The target was the terpene synthase N-terminal domain-containing protein from Triticum, possibly a single domain of it.

Target sequence: MKTRRDKLKKDVLLLFKTCTNNLDRMTLVDVVQRLGIEHLFEEQTATALTDIHRSEFNSSNLHDVSLRFRLLREHGLWVSPGIHIHI

Starting minibinder sequence: NSSKEKRIKKIIKIVLIAASLRIEEVIEEIEEKKEEGGEEEAEEALEILKKARDILDDPLKALN

Here is the predicted structure of the unmutated complex.
């Protein structure tokens, strides 16, 4: 059983390395949080969200914008509510 | 496969891997507590979780 857990943990670590676009990375972080395993990947999550926070974000997709805002807010990375964003 | 279909498959794979890992973690935690003073309730929970693990394994392998 420890071998299966270790393999699955390595699989998630690989997902963090291979999910290079911001939407995939946000999806990965969201799933990891919602399924209750963030405590195993705190460093990877913090790094991904810091990079996403620093990145220029150009999306007209409301789902993606809302997901980014929620994830960053939940980790203490402030994002403007978009008072000056035109849709 | 369309671009949307590939995206959906990727999301499903992420969910299956993460869920499988969480199930393994909970199984280990319950087994550890059972050894410290096991309960009949712990055995019922382990049976359910091990069935869930087996159910998830087939689609996870199919997506690799």
């Amino acid at each position: 059983m420890k071998t299966r857990r270790d393999k699955l943990k390595k699989d998630v670590l690989l997902l963090f390395k291979t999910c290079t676009n911001n939407l995939d990375r946000m999806t990965l972080v969201d799933v990891v949080q919602r399924l209750g395993i963030e405590h195993l990947f705190e460093e990877q999550t913090a790094t991904a969200l810091t990079d996403i926070h620093r990145s220029e974000f150009n999306s007209s997709n409301l789902h993606d914008v809302s997901l980014r805002f929620r994830l960053l807010r939940e980790h203490g990375l402030w994002v403007s509510p978009g008072i000056h964003i035109h849709i | 496969n369309s671009s949307k279909e590939k995206r959906i498959k990727k999301i499903i794979k992420i969910v299956l891997i993460a869920a499988s890992l969480r199930i393994e973690e909970v199984i280990e935690e319950i087994e550890e507590k059972k050894e410290e003073g096991g309960e009949e309730e712990a055995e019922e929970a382990l049976e359910i979780l091990k069935k869930a693990r087996d159910i998830l394994d087939d689609p996870l392998k199919a997506l690799n």

All structures and effects described here came from computation, and none was measured in an experiment.

The first mutant, E28D, increased predicted affinity. E28, on the binder's first helix, had lain against target R5 and formed a salt bridge with it. The shorter aspartate gave up the side-by-side contact but kept the bridge, perhaps holding the same charge pair with less flexibility to lose. This mutant became the baseline.

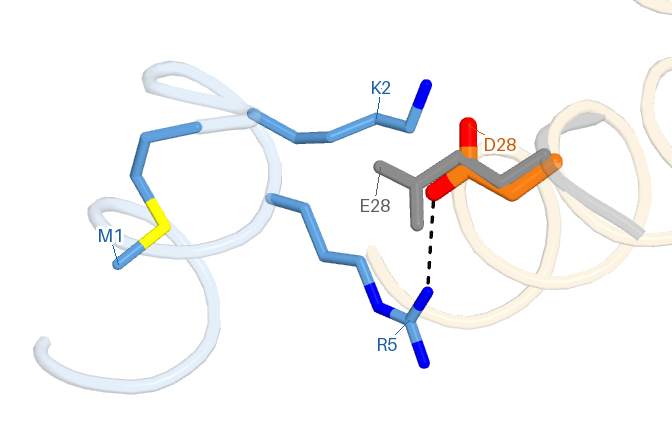
E28D near target M1, K2 and R5, with the old side chain gray, the new one orange and target residues blue. Each close-up shows one of several predicted models, with close polar atoms joined by dashes; the description keeps to bonds found in a majority of the models.

With L16D/A19K, predicted affinity fell sharply. Binder position 16 had no lasting contact with the target as either residue. A19 had only grazed target L35, whereas the lysine pressed against it. A charge beside that leucine may have been costly, as may an aspartate within the helix, but the two were not separated. The baseline stayed.

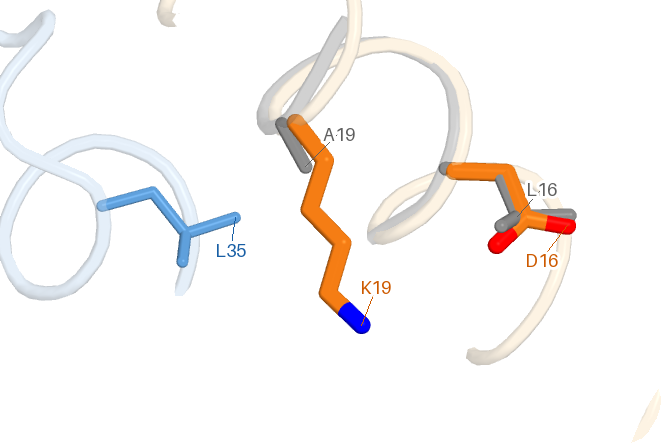
A19K and L16D, shown with target L35.

R7Q/L21F/I30T/E36A left predicted affinity about the same and was not kept. Binder Q7 still touched target L23 but lost the arginine's salt bridge to D24 and hydrogen bond to T27. Binder F21 retained the leucine's contacts with target L8, I37, L40 and F41 and also reached R5, K9 and V12. Binder positions 30 and 36 lay away from the interface. Gains and losses may have cancelled, or each may have been small.

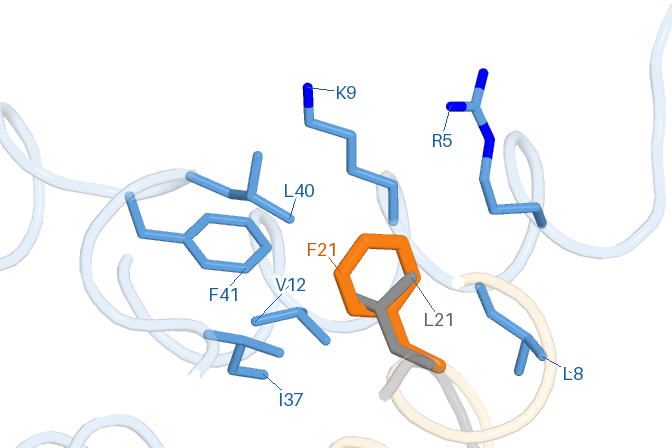
L21F among target R5, L8, K9, V12, I37, L40 and F41.

I17M/A18S/R22M/D57S was predicted to destabilize the complex severely. The methionines preserved the earlier contacts, binder 17 with target D11 and L15, and binder 22 with target I37. Binder S18, however, put a hydroxyl near nonpolar target residues including V31, L35 and I37, and D57S removed a salt bridge from the second helix to target R4. The binder also shifted on the target, and no single change could be blamed.

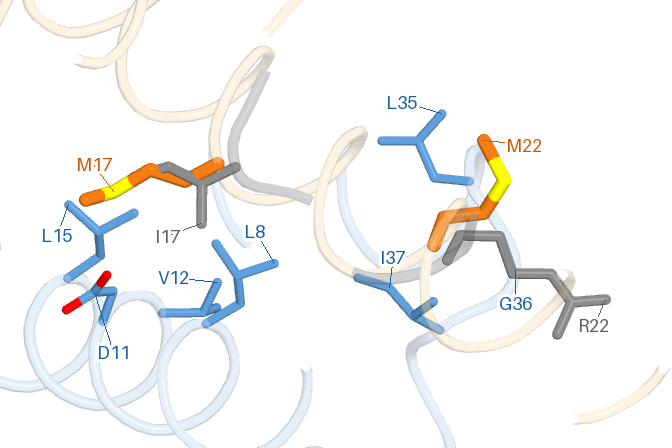
I17M and R22M beside target D11, L15, L35 and I37.

Predicted affinity was lower for I14G. The binder's isoleucine had nestled against target L15, L28 and V31, while glycine only brushed L15 and V31. The likely cost was an unfilled hydrophobic patch, possibly compounded by glycine's poor fit for a helix.

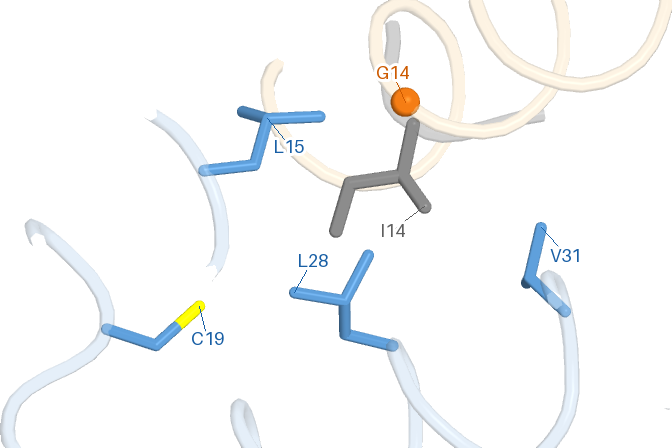
I14G facing target L15, C19, L28 and V31.

A18W was predicted to impair binding greatly. Binder A18 had sat just within reach of target V31, L35 and I37, and with tryptophan the complex could not be modelled reliably. The space there was probably too small for such a large ring system.

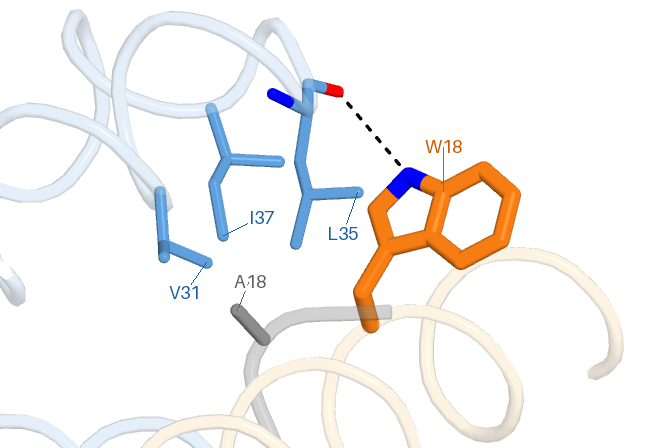
A18W with target V31, L35 and I37.

Tried alone, L21F made no appreciable difference to predicted affinity. The ring again extended the binder's reach to target R5, K9 and V12, but binder K10 lost its salt bridge to target D24, and binder E25 its hydrogen bond to target H39. The site accommodated an aromatic side chain without rewarding it, so leucine stayed.

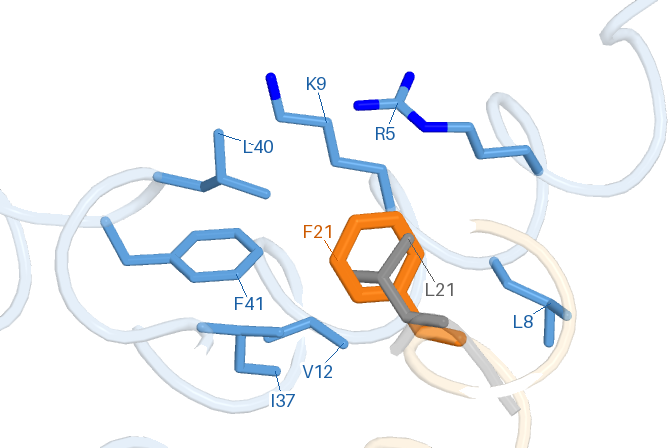
L21F surrounded by target R5, L8, K9, V12, I37, L40 and F41.

For A18V/E39T, predicted affinity was essentially unchanged. Binder V18 made firm contact with target V31, V32, L35 and I37, where alanine had been marginal, and position 39 on the binder's second helix made no regular contact. Valine evidently fitted, but the contacts did not explain the lack of a gain. Neither change was retained.

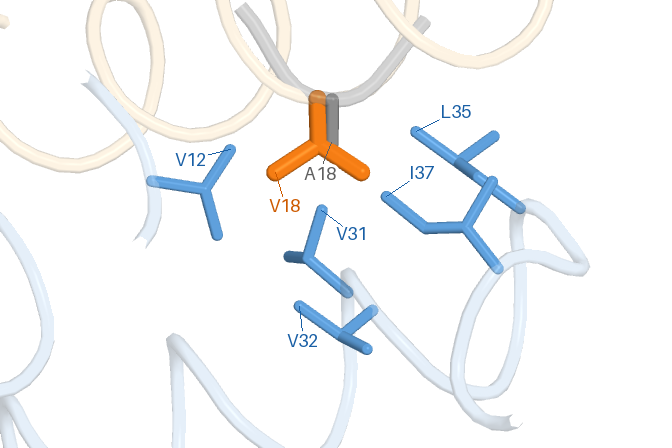
A18V against target V12, V31, V32, L35 and I37.

Predicted affinity decreased steeply with A18L/L21P/E24K/R53K. No dependable structure emerged, so only the old contacts offered clues. Proline at binder 21 could have distorted the helix at a central hydrophobic contact, and leucine may have crowded position 18. Binder E24 had paired with target R4, which a lysine would tend to repel, while R53K kept a positive charge near that same arginine.

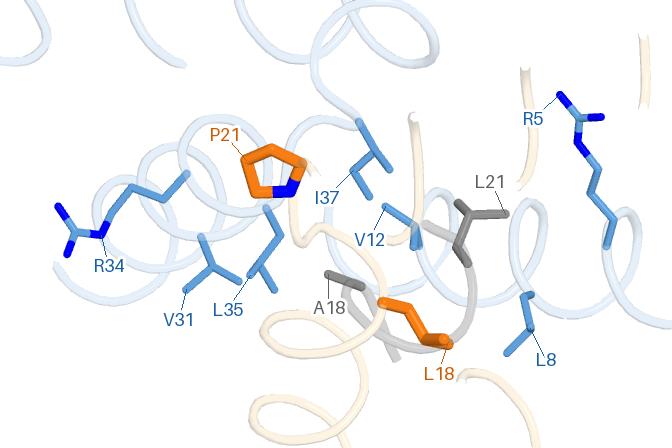
L21P and A18L laid onto the baseline's pose, near target L8, V12, V31, L35 and I37.

L21K/E24Y also gave much lower predicted affinity, again without a trustworthy binding arrangement. It put a charge where binder L21 had met target L8, I37, L40 and F41, and removed the acid that had bridged to target R4. Either could have undermined the interface.

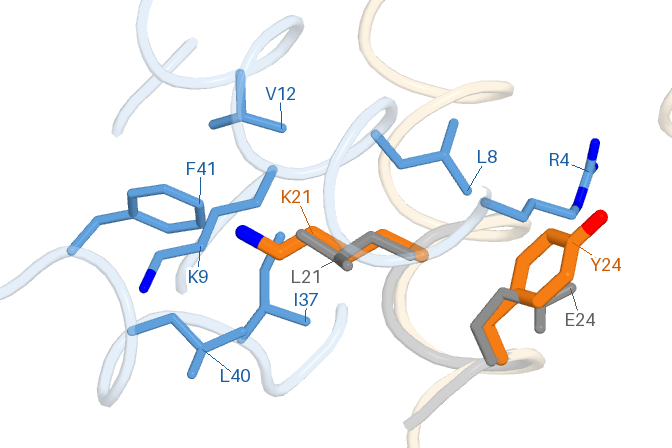
L21K and E24Y superimposed on the baseline's pose, with target R4, L8, I37, L40 and F41.

The single change R22E caused a large fall in predicted affinity. Binder R22 had rested on target I37, whereas glutamate only skimmed L35, G36 and I37. Farther along the helix, binder R7 lost its contacts with target L23 and D24. Target L35 and G36 lie at the end of a helix, where exposed backbone carbonyls could suit arginine and disfavor an acid.

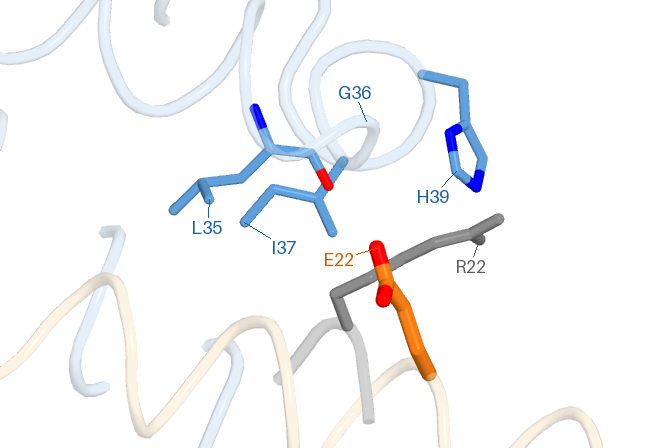
R22E next to target L35, G36, I37 and H39.

Predicted affinity rose with I8A/A18V/E31Y/P59K. Of these binder positions, only 18 touched the target, the valine again filling the space by V31, V32, L35 and I37. Binder I11 also gained contact with target T27, and binder L21 with target K9. Since A18V had brought no gain alongside E39T, it could not take sole credit, and the other changes may have acted through the binder's fold. All four entered the baseline.

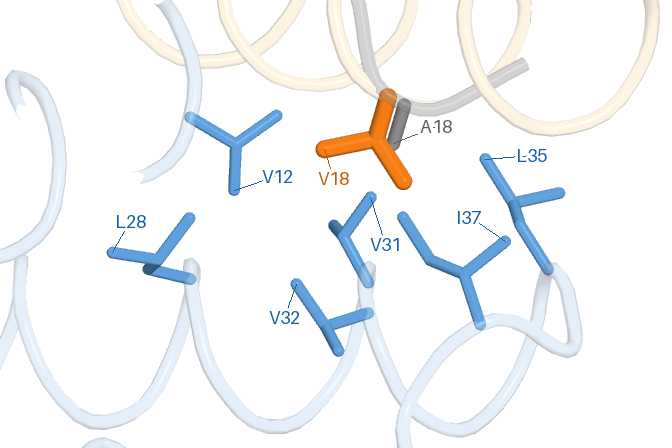
A18V among target V12, L28, V31, V32, L35 and I37.

I14V/V18S/L21Y/R53S was predicted to destabilize the complex strongly. Binder V14 no longer reached target L15, S18 kept only L35 of the valine's partners, and Y21 gained R5 but lost F41. R53S removed a positive charge near target R4, along with most of that contact. Thinner hydrophobic packing and added hydroxyls probably outweighed any relief of repulsion.

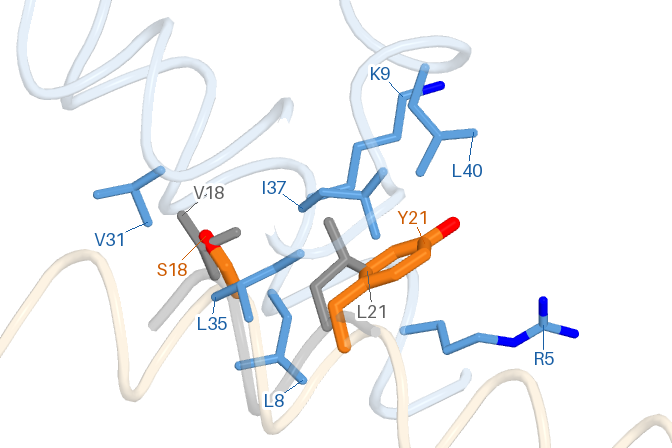
L21Y and V18S with target R5, L8, K9, V31, L35, I37 and L40.

Predicted affinity decreased for R22Y/E25F. Binder Y22 touched target L35 and I37 only lightly, where arginine had leaned on I37. Binder F25 lay against target R5 and L40 but could not make the glutamate's salt bridge to R5 or hydrogen bond to H39. Binder L21 meanwhile traded target L40 for V12. The new rings apparently did not repay what was lost.

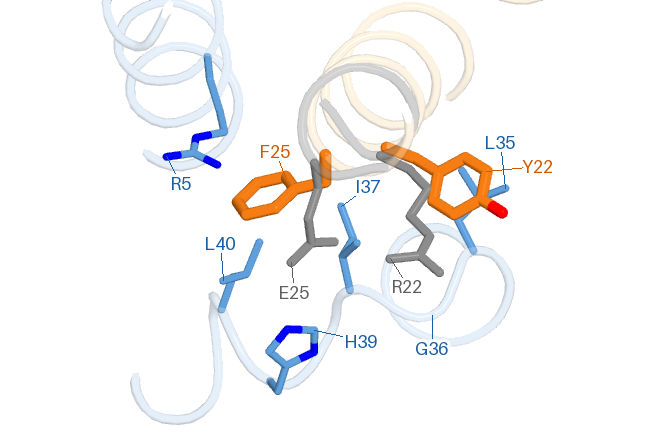
E25F and R22Y near target R5, L35, I37, H39 and L40.

R7I/E24L was predicted to impair binding. Isoleucine at binder 7 lost the arginine's hold on target L23, D24 and T27. Leucine at binder 24 still lay along target R4 and R5, but without the salt bridge to R4. Charge pairs thus vanished at both ends of the interface, and binder I14 and I17 lost some packing in between.

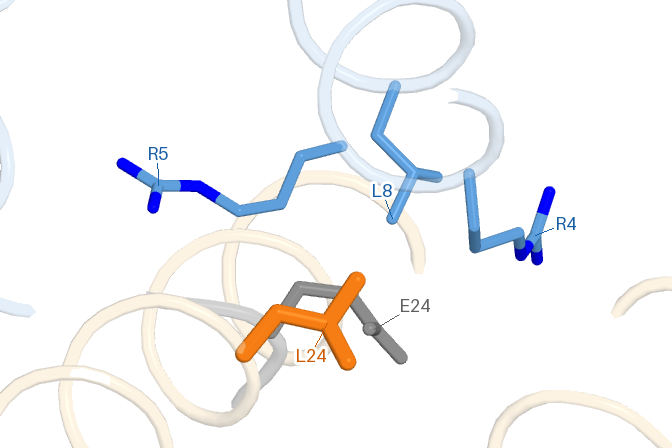
E24L beside target R4, R5 and L8.

With R7G/L21V/E24A/D57Q, predicted affinity fell. Binder position 7 again lost its contacts, and the smaller V21 no longer reached target L40 or F41. Binder positions 24 and 57 both gave up their salt bridges to target R4. Binder D54 formed a new one, which may have softened the loss.

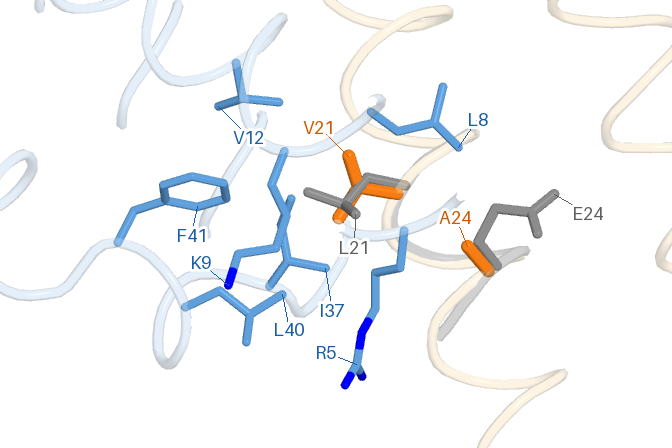
L21V and E24A with target R5, L8, K9, I37, L40 and F41.

Predicted affinity was lower with R7S/E25A as well. Binder S7 made no persistent contact, and A25 scarcely reached target R5, losing the glutamate's bonds to R5 and H39. A new hydrogen bond from binder R22 to the backbone of target G36 evidently did not compensate.

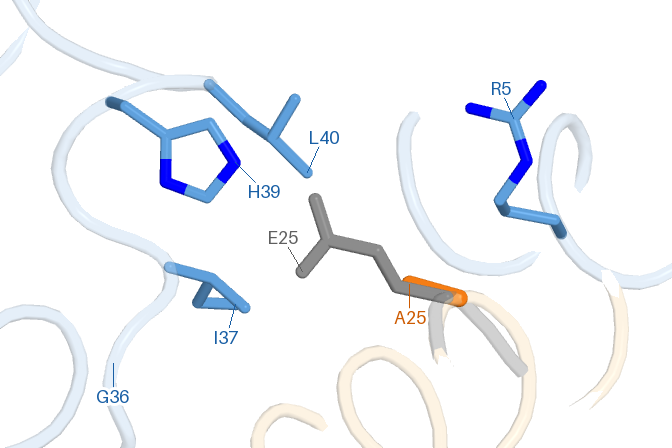
E25A near target R5, G36, I37, H39 and L40.

On its own, R22Y decreased predicted affinity. The tyrosine touched target I37 as arginine had, while binder E25 gained contact with target L40 and lost its hydrogen bond to H39. These small differences explained little. Together with R22E, the result suggested that arginine's charge or flexible reach mattered here.

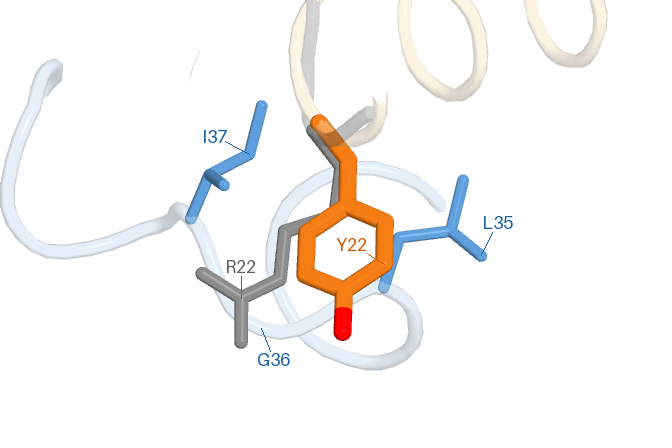
R22Y alongside target L35, G36 and I37.

K13F/E25I was predicted to stabilize the complex. Binder K13 had made no regular contact, but phenylalanine settled against target L15. Binder I25 stayed against target R5 without the glutamate's salt bridge or its hydrogen bond to H39. Elsewhere, binder I14 lost target L15, binder L21 exchanged L40 for R5, and binder R22 left I37. The new aromatic contact was a plausible source of the gain, though neither change was tested alone. Both were kept.

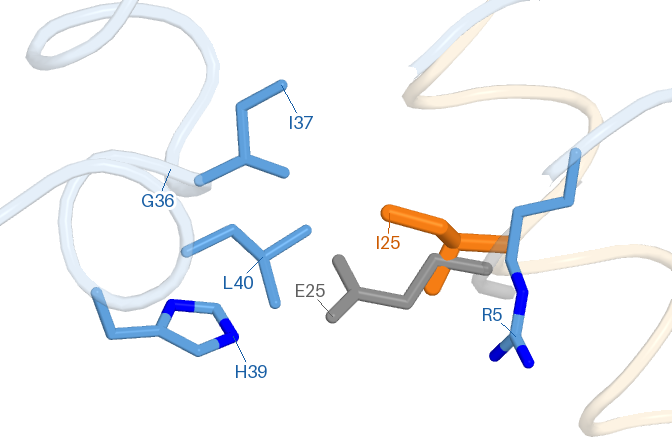
E25I with target R5, G36, I37, H39 and L40.

That mutant was the best design overall, with a confidently modelled interface and much higher predicted affinity than the start. It carried I8A/K13F/A18V/E25I/E28D/E31Y/P59K.

Final sequence: NSSKEKRAKKIIFIVLIVASLRIEIVIDEIYEKKEEGGEEEAEEALEILKKARDILDDKLKALN

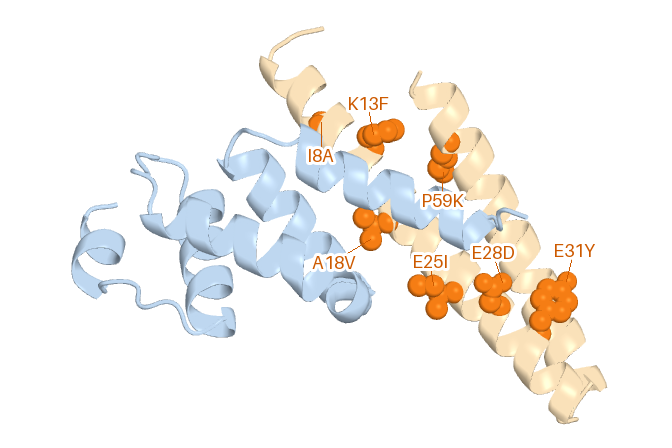
The whole final complex, with the target pale blue, the binder pale orange and side chains that differ from the start as orange spheres.

The predictions favored a binder whose first helix laid a hydrophobic face across target L8, V12, L15, L28, V31, V32, L35, I37 and F41. Binder position 14 needed a substantial nonpolar side chain such as isoleucine, and 21 suited leucine or phenylalanine. Position 18 took alanine or valine but not tryptophan. In the best design, binder F13 and I17 covered target L15.

Around this core, the favored designs paired binder E24 and D57 with target R4, and binder D28 with target R5, aspartate doing better there than glutamate. Binder position 25 could do without its acid, at least as isoleucine alongside F13. At the other end, binder R7 paired with target D24, although a mutant carrying glutamine there held level. Arginine was preferred to glutamate or tyrosine at binder 22.

The changes to avoid on this evidence were glycine at binder 14, great bulk at 18 and an acid at 22. Mutants that put polar residues or proline into the hydrophobic face, or removed acids facing target R4, also had lower predicted affinity, though those changes always came in combination with others.